# Nanobody design against a CHRD domain-containing protein

Target, a CHRD domain-containing protein from Solirubrobacterales bacterium: MPSRTYSVKMTGKAETPTGAPNGSASAVVTLHGKTDQVCWRFKNLKGVTDPTYAHIHKGASGTSGNIVVALSTGLNFLTKGCVASSSTLIKAIEANPHSYYVNIHSKKYTGGAVRAQL

Starting nanobody, numbered sequentially along the chain: QVQLAESGGGLVQPGGSLRLSCSASGGAFDSYYMGWYRQAPGKQRELVASIITGEYGSTNYADSVKGRFTISRDNVEKRVYLEMNNLKPEDTAVYYCNAFRGDRPYWGQGTQVTVSS

Backbone model:
């Protein structure tokens, strides 16, 4: 089963409630169905001061949803990495990627600074 | 209001076991993500174990604790546990429970674990 990659542009306007007004970032999210891993890379963070956490959530555009993957989880923000997940989740995201979003939290925008649907 | 409270810490000899408990109230147990972090003196807080519940659930562990620690969730008692076996002096830290209610993180006040001969 081939891996599936999503390249998205994250903005503050995409968050609910609205995140950083001038915030943006690029995200590449790769789903590895053979190894049950989710890998990510963030680039070009702009207007995202003091980033803290990053997740993938289940939620349609304009809604806030529950965490389904914890990407960066420590006090040291990670711009890339891989984490274990499940084949069930990976298949669910591949079937309906627009129902899931990636986001970055910050100290000021604890509910989310920038976001993009997959 | 969301509240998390840790318990079960203490002093234990190397090779011993402890079971930490985190009670969640104010809707914190509706969180799909709960985690245990630890912070040793002079160190940054680090992830120890996390659990994502629901249809797409999973657990994750820091490499340093794999095979020794187990995170679990009890939906009846509304608690998350960290079962710690074969404890080592380097496991000495304050252990914190974490949850995300929607998009917002919440923390408990911590419980001390000391592993010393």
């Amino acid at each position: 089963m081939p891996s599936r990659t999503y390249s998205v542009k994250m903005t503050g306007k995409a968050e609910t409630p609205t995140g950083a007004p001038n915030g943006s970032a690029s995200a590449v999210v790769t789903l590895h169905g053979k190894t049950d891993q989710v890998c990510w890379r963030f680039k070009n963070l702009k207007g995202v001061t003091d980033p803290t956490y990053a997740h993938i959530h289940k939620g349609a555009s304009g809604t806030s949803g529950n965490i389904v993957v914890a990407l960066s989880t420590g006090l040291n923000f990670l711009t890339k990495g891989c984490v274990a997940s499940s084949s069930t989740l990976i298949k669910a995201i591949e079937a309906n990627p627009h129902s899931y979003y990636v986001n970055i939290h910050s100290k000021k925008y604890t509910g989310g600074a920038v976001r993009a649907q997959l | 209001q969301v509240q998390l409270a840790e318990s079960g810490g203490g002093l234990v000899q190397p090779g011993g076991s402890l079971r930490l408990s985190c009670s969640a109230s104010g809707g914190a147990f509706d969180s799909y993500y709960m985690g245990w972090y630890r912070q040793a003196p002079g160190k940054q807080r680090e992830l120890v174990a996390s659990i994502i519940t629901g249809e797409y659930g999973s657990t994750n562990y820091a490499d340093s604790v794999k095979g020794r620690f187990t995170i679990s969730r009890d939906n009846v008692e509304k608690r998350v546990y960290l079962e710690m076996n074969n404890l080592k002096p380097e496991d000495t830290a304050v252990y914190y429970c974490n949850a995300f209610r929607g998009d917002r993180p919440y923390w408990g006040q911590g419980t001390q674990v000391t592993v010393s001969s």

All structures and binding effects described here were computed, not measured.

Round 1. The Tyr32Ile, Tyr56Lys variant of the binder was predicted to lose much of its affinity. Tyr32 in CDR1 had rested against target Asn66, and Tyr56 in CDR2 against the target's helical residues Thr88, Leu89 and Ala92. The variant could not be placed reliably. A charged lysine may suit that largely nonpolar patch poorly, but the effects of the two mutations could not be separated.

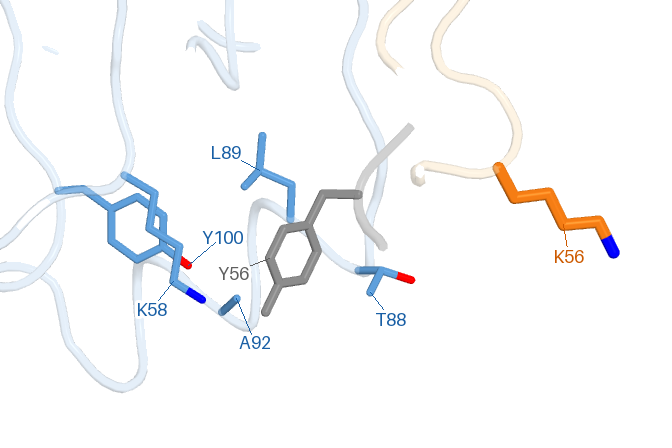
Tyr56Lys overlaid on the earlier design's pose near target Thr88, Leu89 and Ala92, with the old side chain gray, the new one orange and target residues blue. Only one of the repeated predictions is pictured each time, with dashes for its possible hydrogen bonds; the description keeps to bonds found in a majority of the models.

Round 2. Tyr33Ala seemed, in the prediction, to hurt binding badly. The binder's Tyr33, in CDR1, had lain against Ala70 on a target strand, and with alanine the complex had no dependable model. A methyl group probably could not cover the surface that the ring had covered.

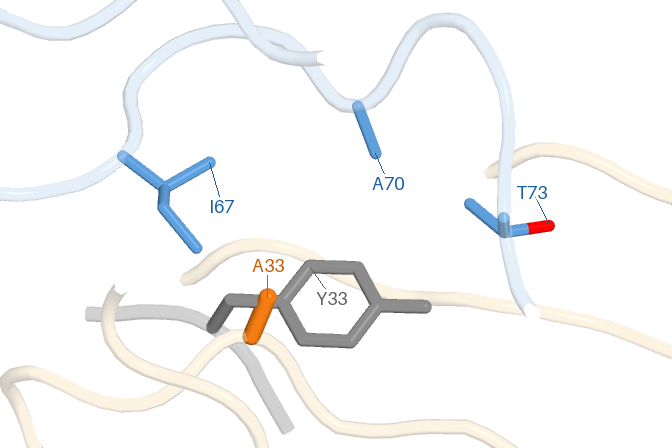
Tyr33Ala with target Ile67, Ala70 and Thr73.

Round 3. In simulations of the complex, the Gly57Val, Arg104Ile variant was predicted to bind about as favorably as the running best, and it was not kept. Binder position 57 in CDR2 only grazed target Ser86, whether as glycine or valine. In CDR3, Arg104 had no consistent partner and isoleucine just brushed target Thr110, so the added nonpolar groups apparently found little to bury.

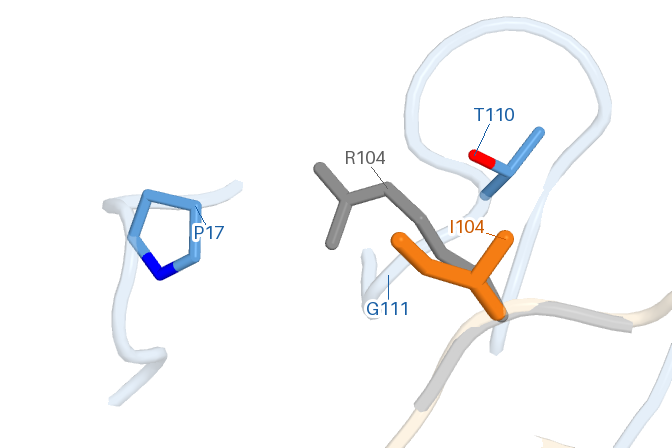
Arg104Ile with target Pro17, Thr110 and Gly111.

Round 4. Under Tyr56Leu, the binder's predicted affinity fell sharply. The tyrosine's contact with target Thr88, Leu89 and Ala92 gave way to an uncertain binding position. Leucine is nonpolar but shorter and branched, which suggested that this helix needed the reach or flat face of an aromatic ring.

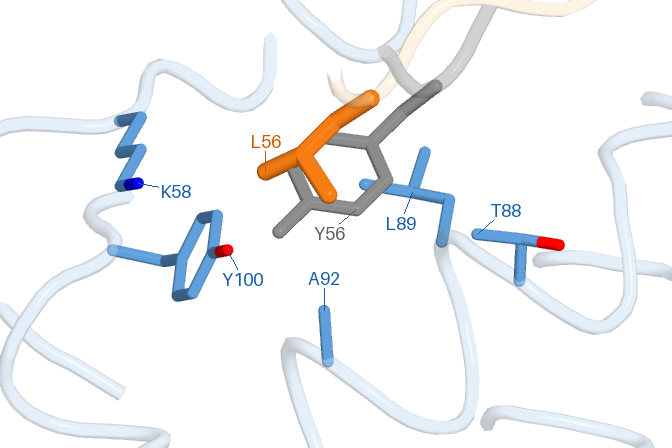
Tyr56Leu with target Thr88, Leu89, Ala92 and Tyr100.

Round 5. Compared with the running best, Phe100Pro was predicted to be far weaker. The binder's Phe100, in CDR3, had nestled against Tyr53, His55 and Ile67 on the target's strands, and no reliable arrangement emerged with proline. Proline removes the aromatic ring and restricts the backbone, and either could have disrupted the fit.

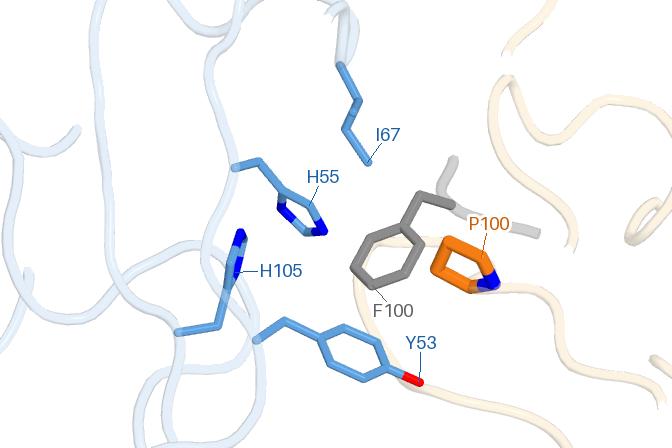
Phe100Pro with target Tyr53, His55, Ile67 and His105.

Round 6. The Tyr33Ser variant suffered a large loss of computed affinity. Binder Tyr33 had covered target Ala70, whereas the serine variant's position was unresolved. A hydroxyl on a short side chain was evidently no substitute for the whole tyrosine.

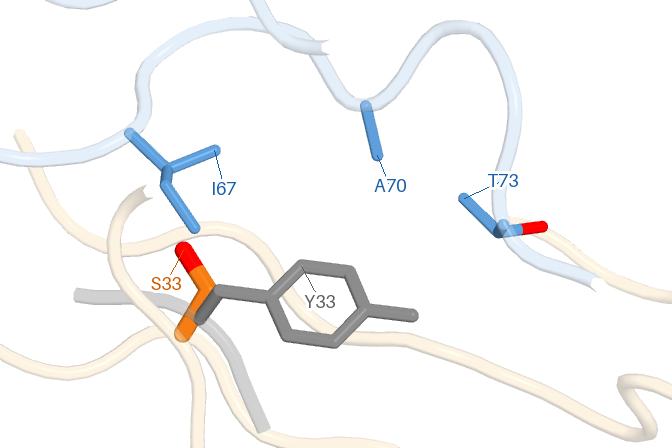
Tyr33Ser overlaid on the earlier design's pose, with target Ile67, Ala70 and Thr73.

Round 7. Together, Tyr33Ala, Ile52Phe and Gly57Asp appeared to hurt modelled binding severely. In the binder, Tyr33 had met target Ala70, Ile52 in CDR2 had met Val68 and Val69, and Gly57 had skimmed Ser86. The new complex was too uncertain to read. Tyr33Ala had caused a large drop by itself, so this round said little about the other two mutations.

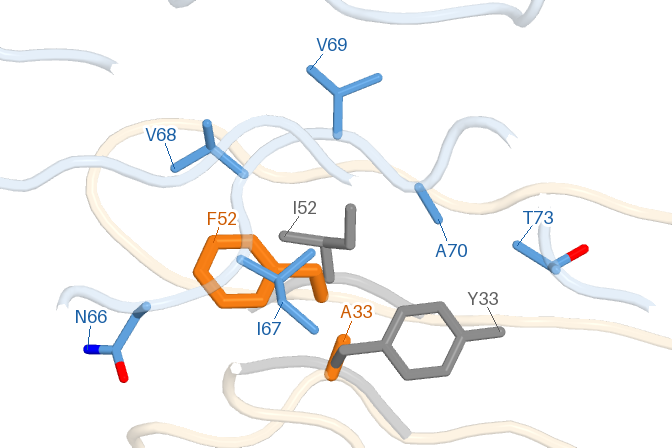
Ile52Phe and Tyr33Ala overlaid on the earlier design's pose, with target Ile67, Val68, Val69 and Ala70.

Round 8. The Ile52Phe variant was predicted to bind less favorably than the running best. The binder's isoleucine had fitted against Val68 and Val69 on a target strand, but phenylalanine yielded no trustworthy placement. Both side chains are hydrophobic, so the larger, rigid ring was probably a poorer match in shape.

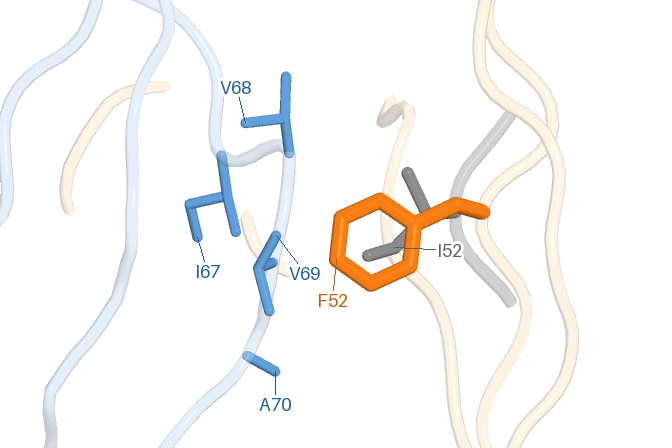
Ile52Phe with target Ile67, Val68, Val69 and Ala70.

Round 9. With Phe100Leu and Pro105Ile, predicted affinity moved steeply downward. Both CDR3 residues had touched target Tyr53, and Phe100 had also reached His55 and Ile67. The variant could not be positioned with confidence. Losing the aromatic ring at 100 would fit round 5 as well, although losing the proline's rigidity at 105 may also have mattered.

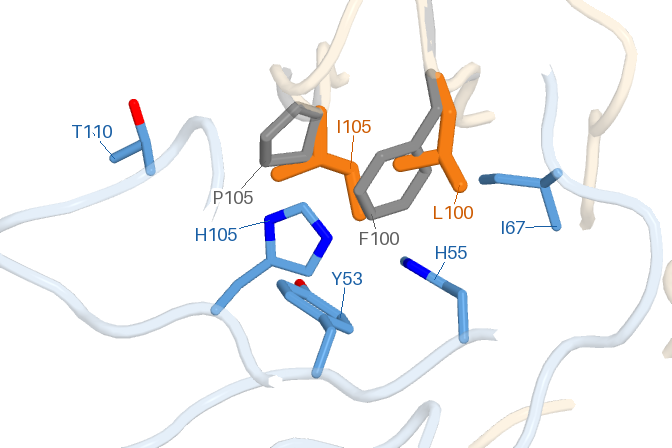
Phe100Leu and Pro105Ile overlaid on the earlier design's pose, with target Tyr53, His55, Ile67 and Thr110.

Round 10. Against the running best, Tyr33Asn came out weaker in the prediction. Binder Tyr33 had leaned on target Ala70, and the asparagine variant gave no settled picture of the interface. A small polar amide presumably made a poor cover for this nonpolar spot. The contacts did not explain why the loss was milder than with alanine or serine.

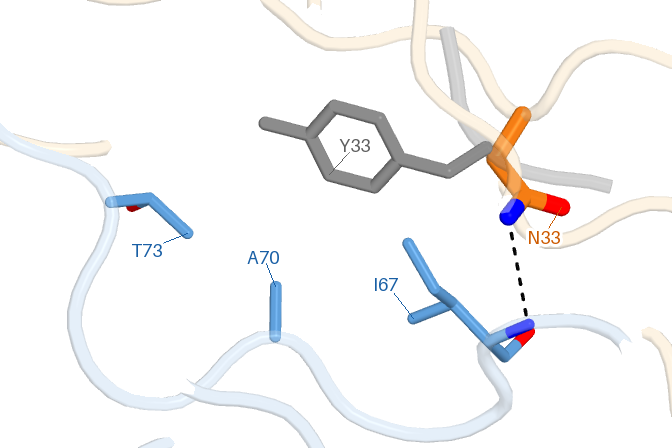
Tyr33Asn with target Ile67, Ala70 and Thr73.

Round 11. The Tyr33Thr variant was expected to lose a great deal of affinity. The binder's ring against target Ala70 was gone, and the complex was again poorly defined. Threonine offers both a methyl and a hydroxyl, but likely holds them too close to the backbone to replace tyrosine.

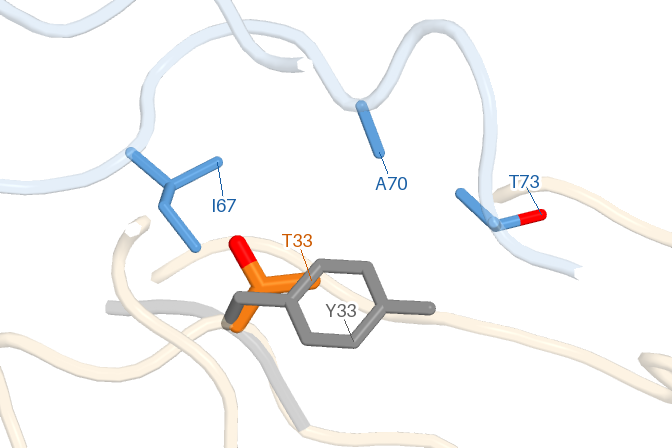
Tyr33Thr overlaid on the earlier design's pose, with target Ile67, Ala70 and Thr73.

Round 12. Tyr32Ser seemed to help predicted binding, and the variant became the running best. Like the tyrosine, binder Ser32 sat against target Asn66, but it also formed a hydrogen bond to the backbone of Ile67. A small polar residue may have let CDR1 approach the strand closely enough to make that bond.

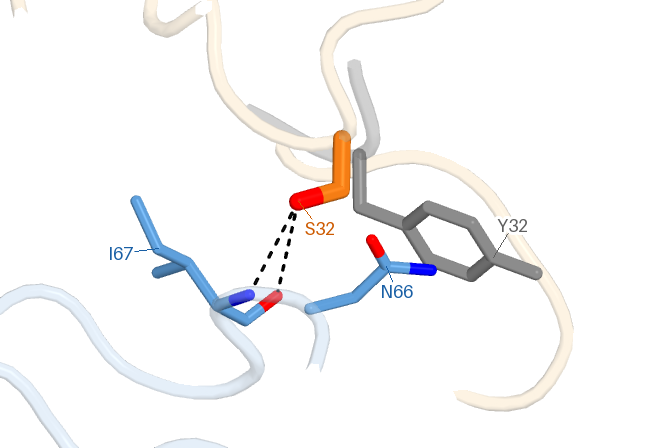
Tyr32Ser with target Asn66 and Ile67.

Round 13. In simulations, the Tyr56Phe, Arg104Glu variant was predicted to bind more favorably than the running best, and replaced it. Binder Phe56 kept the ring's contacts with target Thr88, Leu89 and Ala92, so the hydroxyl looked dispensable. Where Arg104 had only brushed target Thr110, Glu104 lay against Thr110 and Gly111 and hydrogen-bonded to Thr110 and the Gly111 backbone. A carboxylate plausibly suits the hydrogen-bond donors of this loop. Elsewhere, binder Asn98 and Asp103 gained hydrogen bonds to target Tyr53 and Ser64, respectively, and Pro105 reached Thr110, while binder Asn60 lost its bond to the Ala84 backbone. Neither mutation was tested alone, so the gain belonged to the pair.

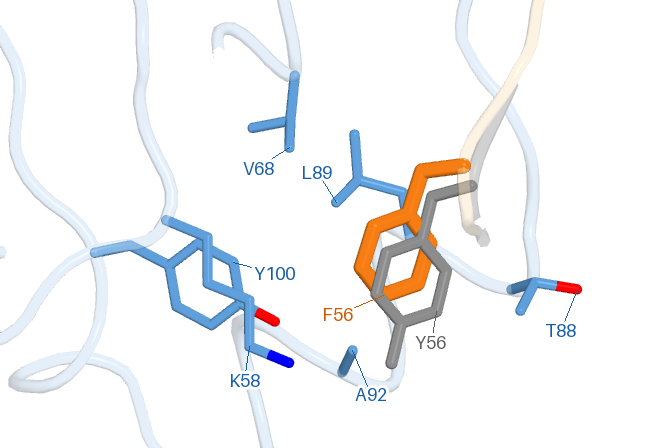
Tyr56Phe with target Val68, Thr88, Leu89 and Ala92.

Round 14. Under Tyr33Thr, now applied to the updated running best, computed affinity dropped a long way. Binder Tyr33 had been touching target Ile67 as well as Ala70, and the threonine variant once more lacked a reliable placement. The gains made elsewhere apparently did not relieve the need for this ring.

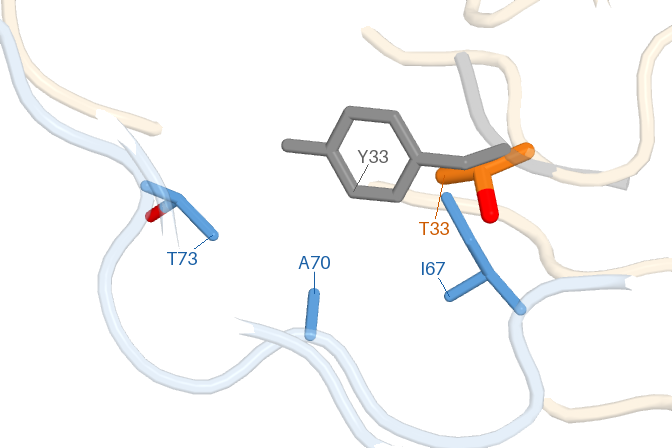
Tyr33Thr in the updated binder, with target Ile67, Ala70 and Thr73.

Round 15. Relative to the running best, Asp103Asn was predicted to be stronger, and it was carried forward. In the binder's CDR3, asparagine retained the aspartate's hydrogen bond to target Ser64 and its contact with Gly111, and added a hydrogen bond to the backbone of Thr16. The amide can donate hydrogen bonds where a charged carboxylate cannot, which may explain the gain. Removing a negative charge next to binder Glu104 could also have helped.

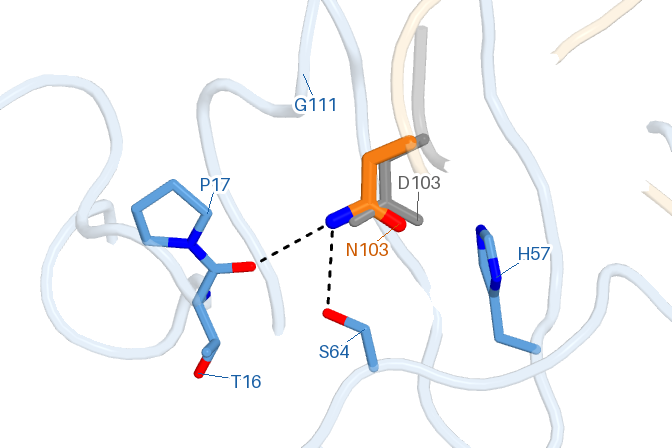
Asp103Asn with target Thr16, Ser64 and Gly111.

Round 16. The Gly57Ala, Ser58Trp, Asn98His variant gained predicted affinity and became the running best. Binder Ser58 in CDR2 had no lasting partner, whereas Trp58 spread over target Ala84, Ser85 and Ser86 and hydrogen-bonded to the Ala84 backbone. Position 57 stayed without a steady contact, and His98 in CDR3 preserved the asparagine's packing and hydrogen bond with target Tyr53. Binder Ile52 lost a contact with target Ile67, and binder Trp107 lost a hydrogen bond to Tyr53. The broad indole ring was a plausible source of the gain, but no variant isolated it.

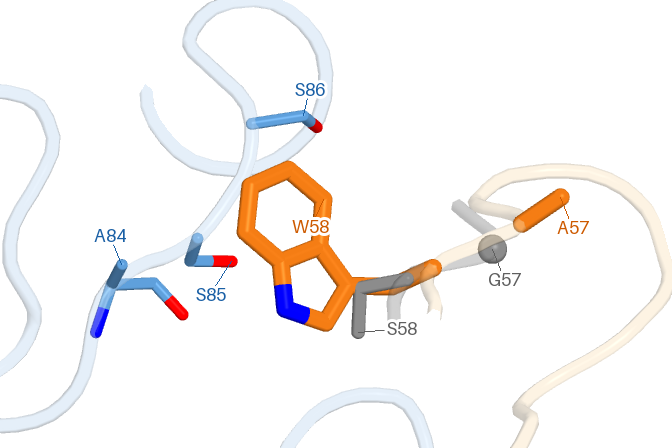
Ser58Trp and Gly57Ala with target Ala84, Ser85 and Ser86.

The best design overall came from round 16 and carried Tyr32Ser, Tyr56Phe, Gly57Ala, Ser58Trp, Asn98His, Asp103Asn and Arg104Glu. It was predicted to bind far better than the start, with a confidently modelled interface.

Final sequence: QVQLAESGGGLVQPGGSLRLSCSASGGAFDSSYMGWYRQAPGKQRELVASIITGEFAWTNYADSVKGRFTISRDNVEKRVYLEMNNLKPEDTAVYYCHAFRGNEPYWGQGTQVTVSS

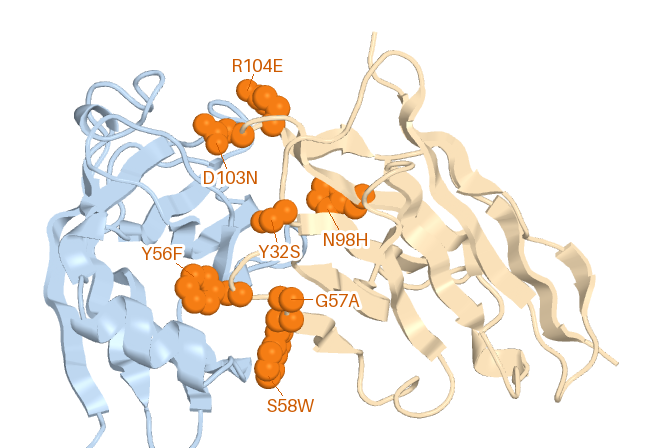
The whole final complex, with the target pale blue, the binder pale orange and the side chains that differ from the start as orange spheres.

For this target, the predictions favored a core of rings and nonpolar side chains on the binder: Tyr33 over target Ile67 and Ala70, Phe100 against Tyr53, His55 and Ile67, an aromatic residue at 56 against the Thr88, Leu89 and Ala92 helix, and a compact Ile52 on Val68 and Val69. They disfavored small or polar replacements at 33, phenylalanine at 52, leucine at 56 and proline at 100. Lysine at 56, leucine at 100 and isoleucine at 32 or 105 appeared only in combinations that fared badly.

Around that core, the predictions favored hydrogen bonds, often to the target's backbone: binder Ser32 to Ile67, and a neutral Asn103 to Thr16 and Ser64. Glu104 at the Thr110 and Gly111 loop, Trp58 across Ala84 to Ser86, and His98 at Tyr53 were supported only as parts of combinations. The final model also had a salt bridge from binder Glu55 to target Lys58, and framework residues Tyr37, Gln44, Arg45 and Leu47 along the target loop bearing Thr73, Leu75 and Asn76, though no mutation tested these positions.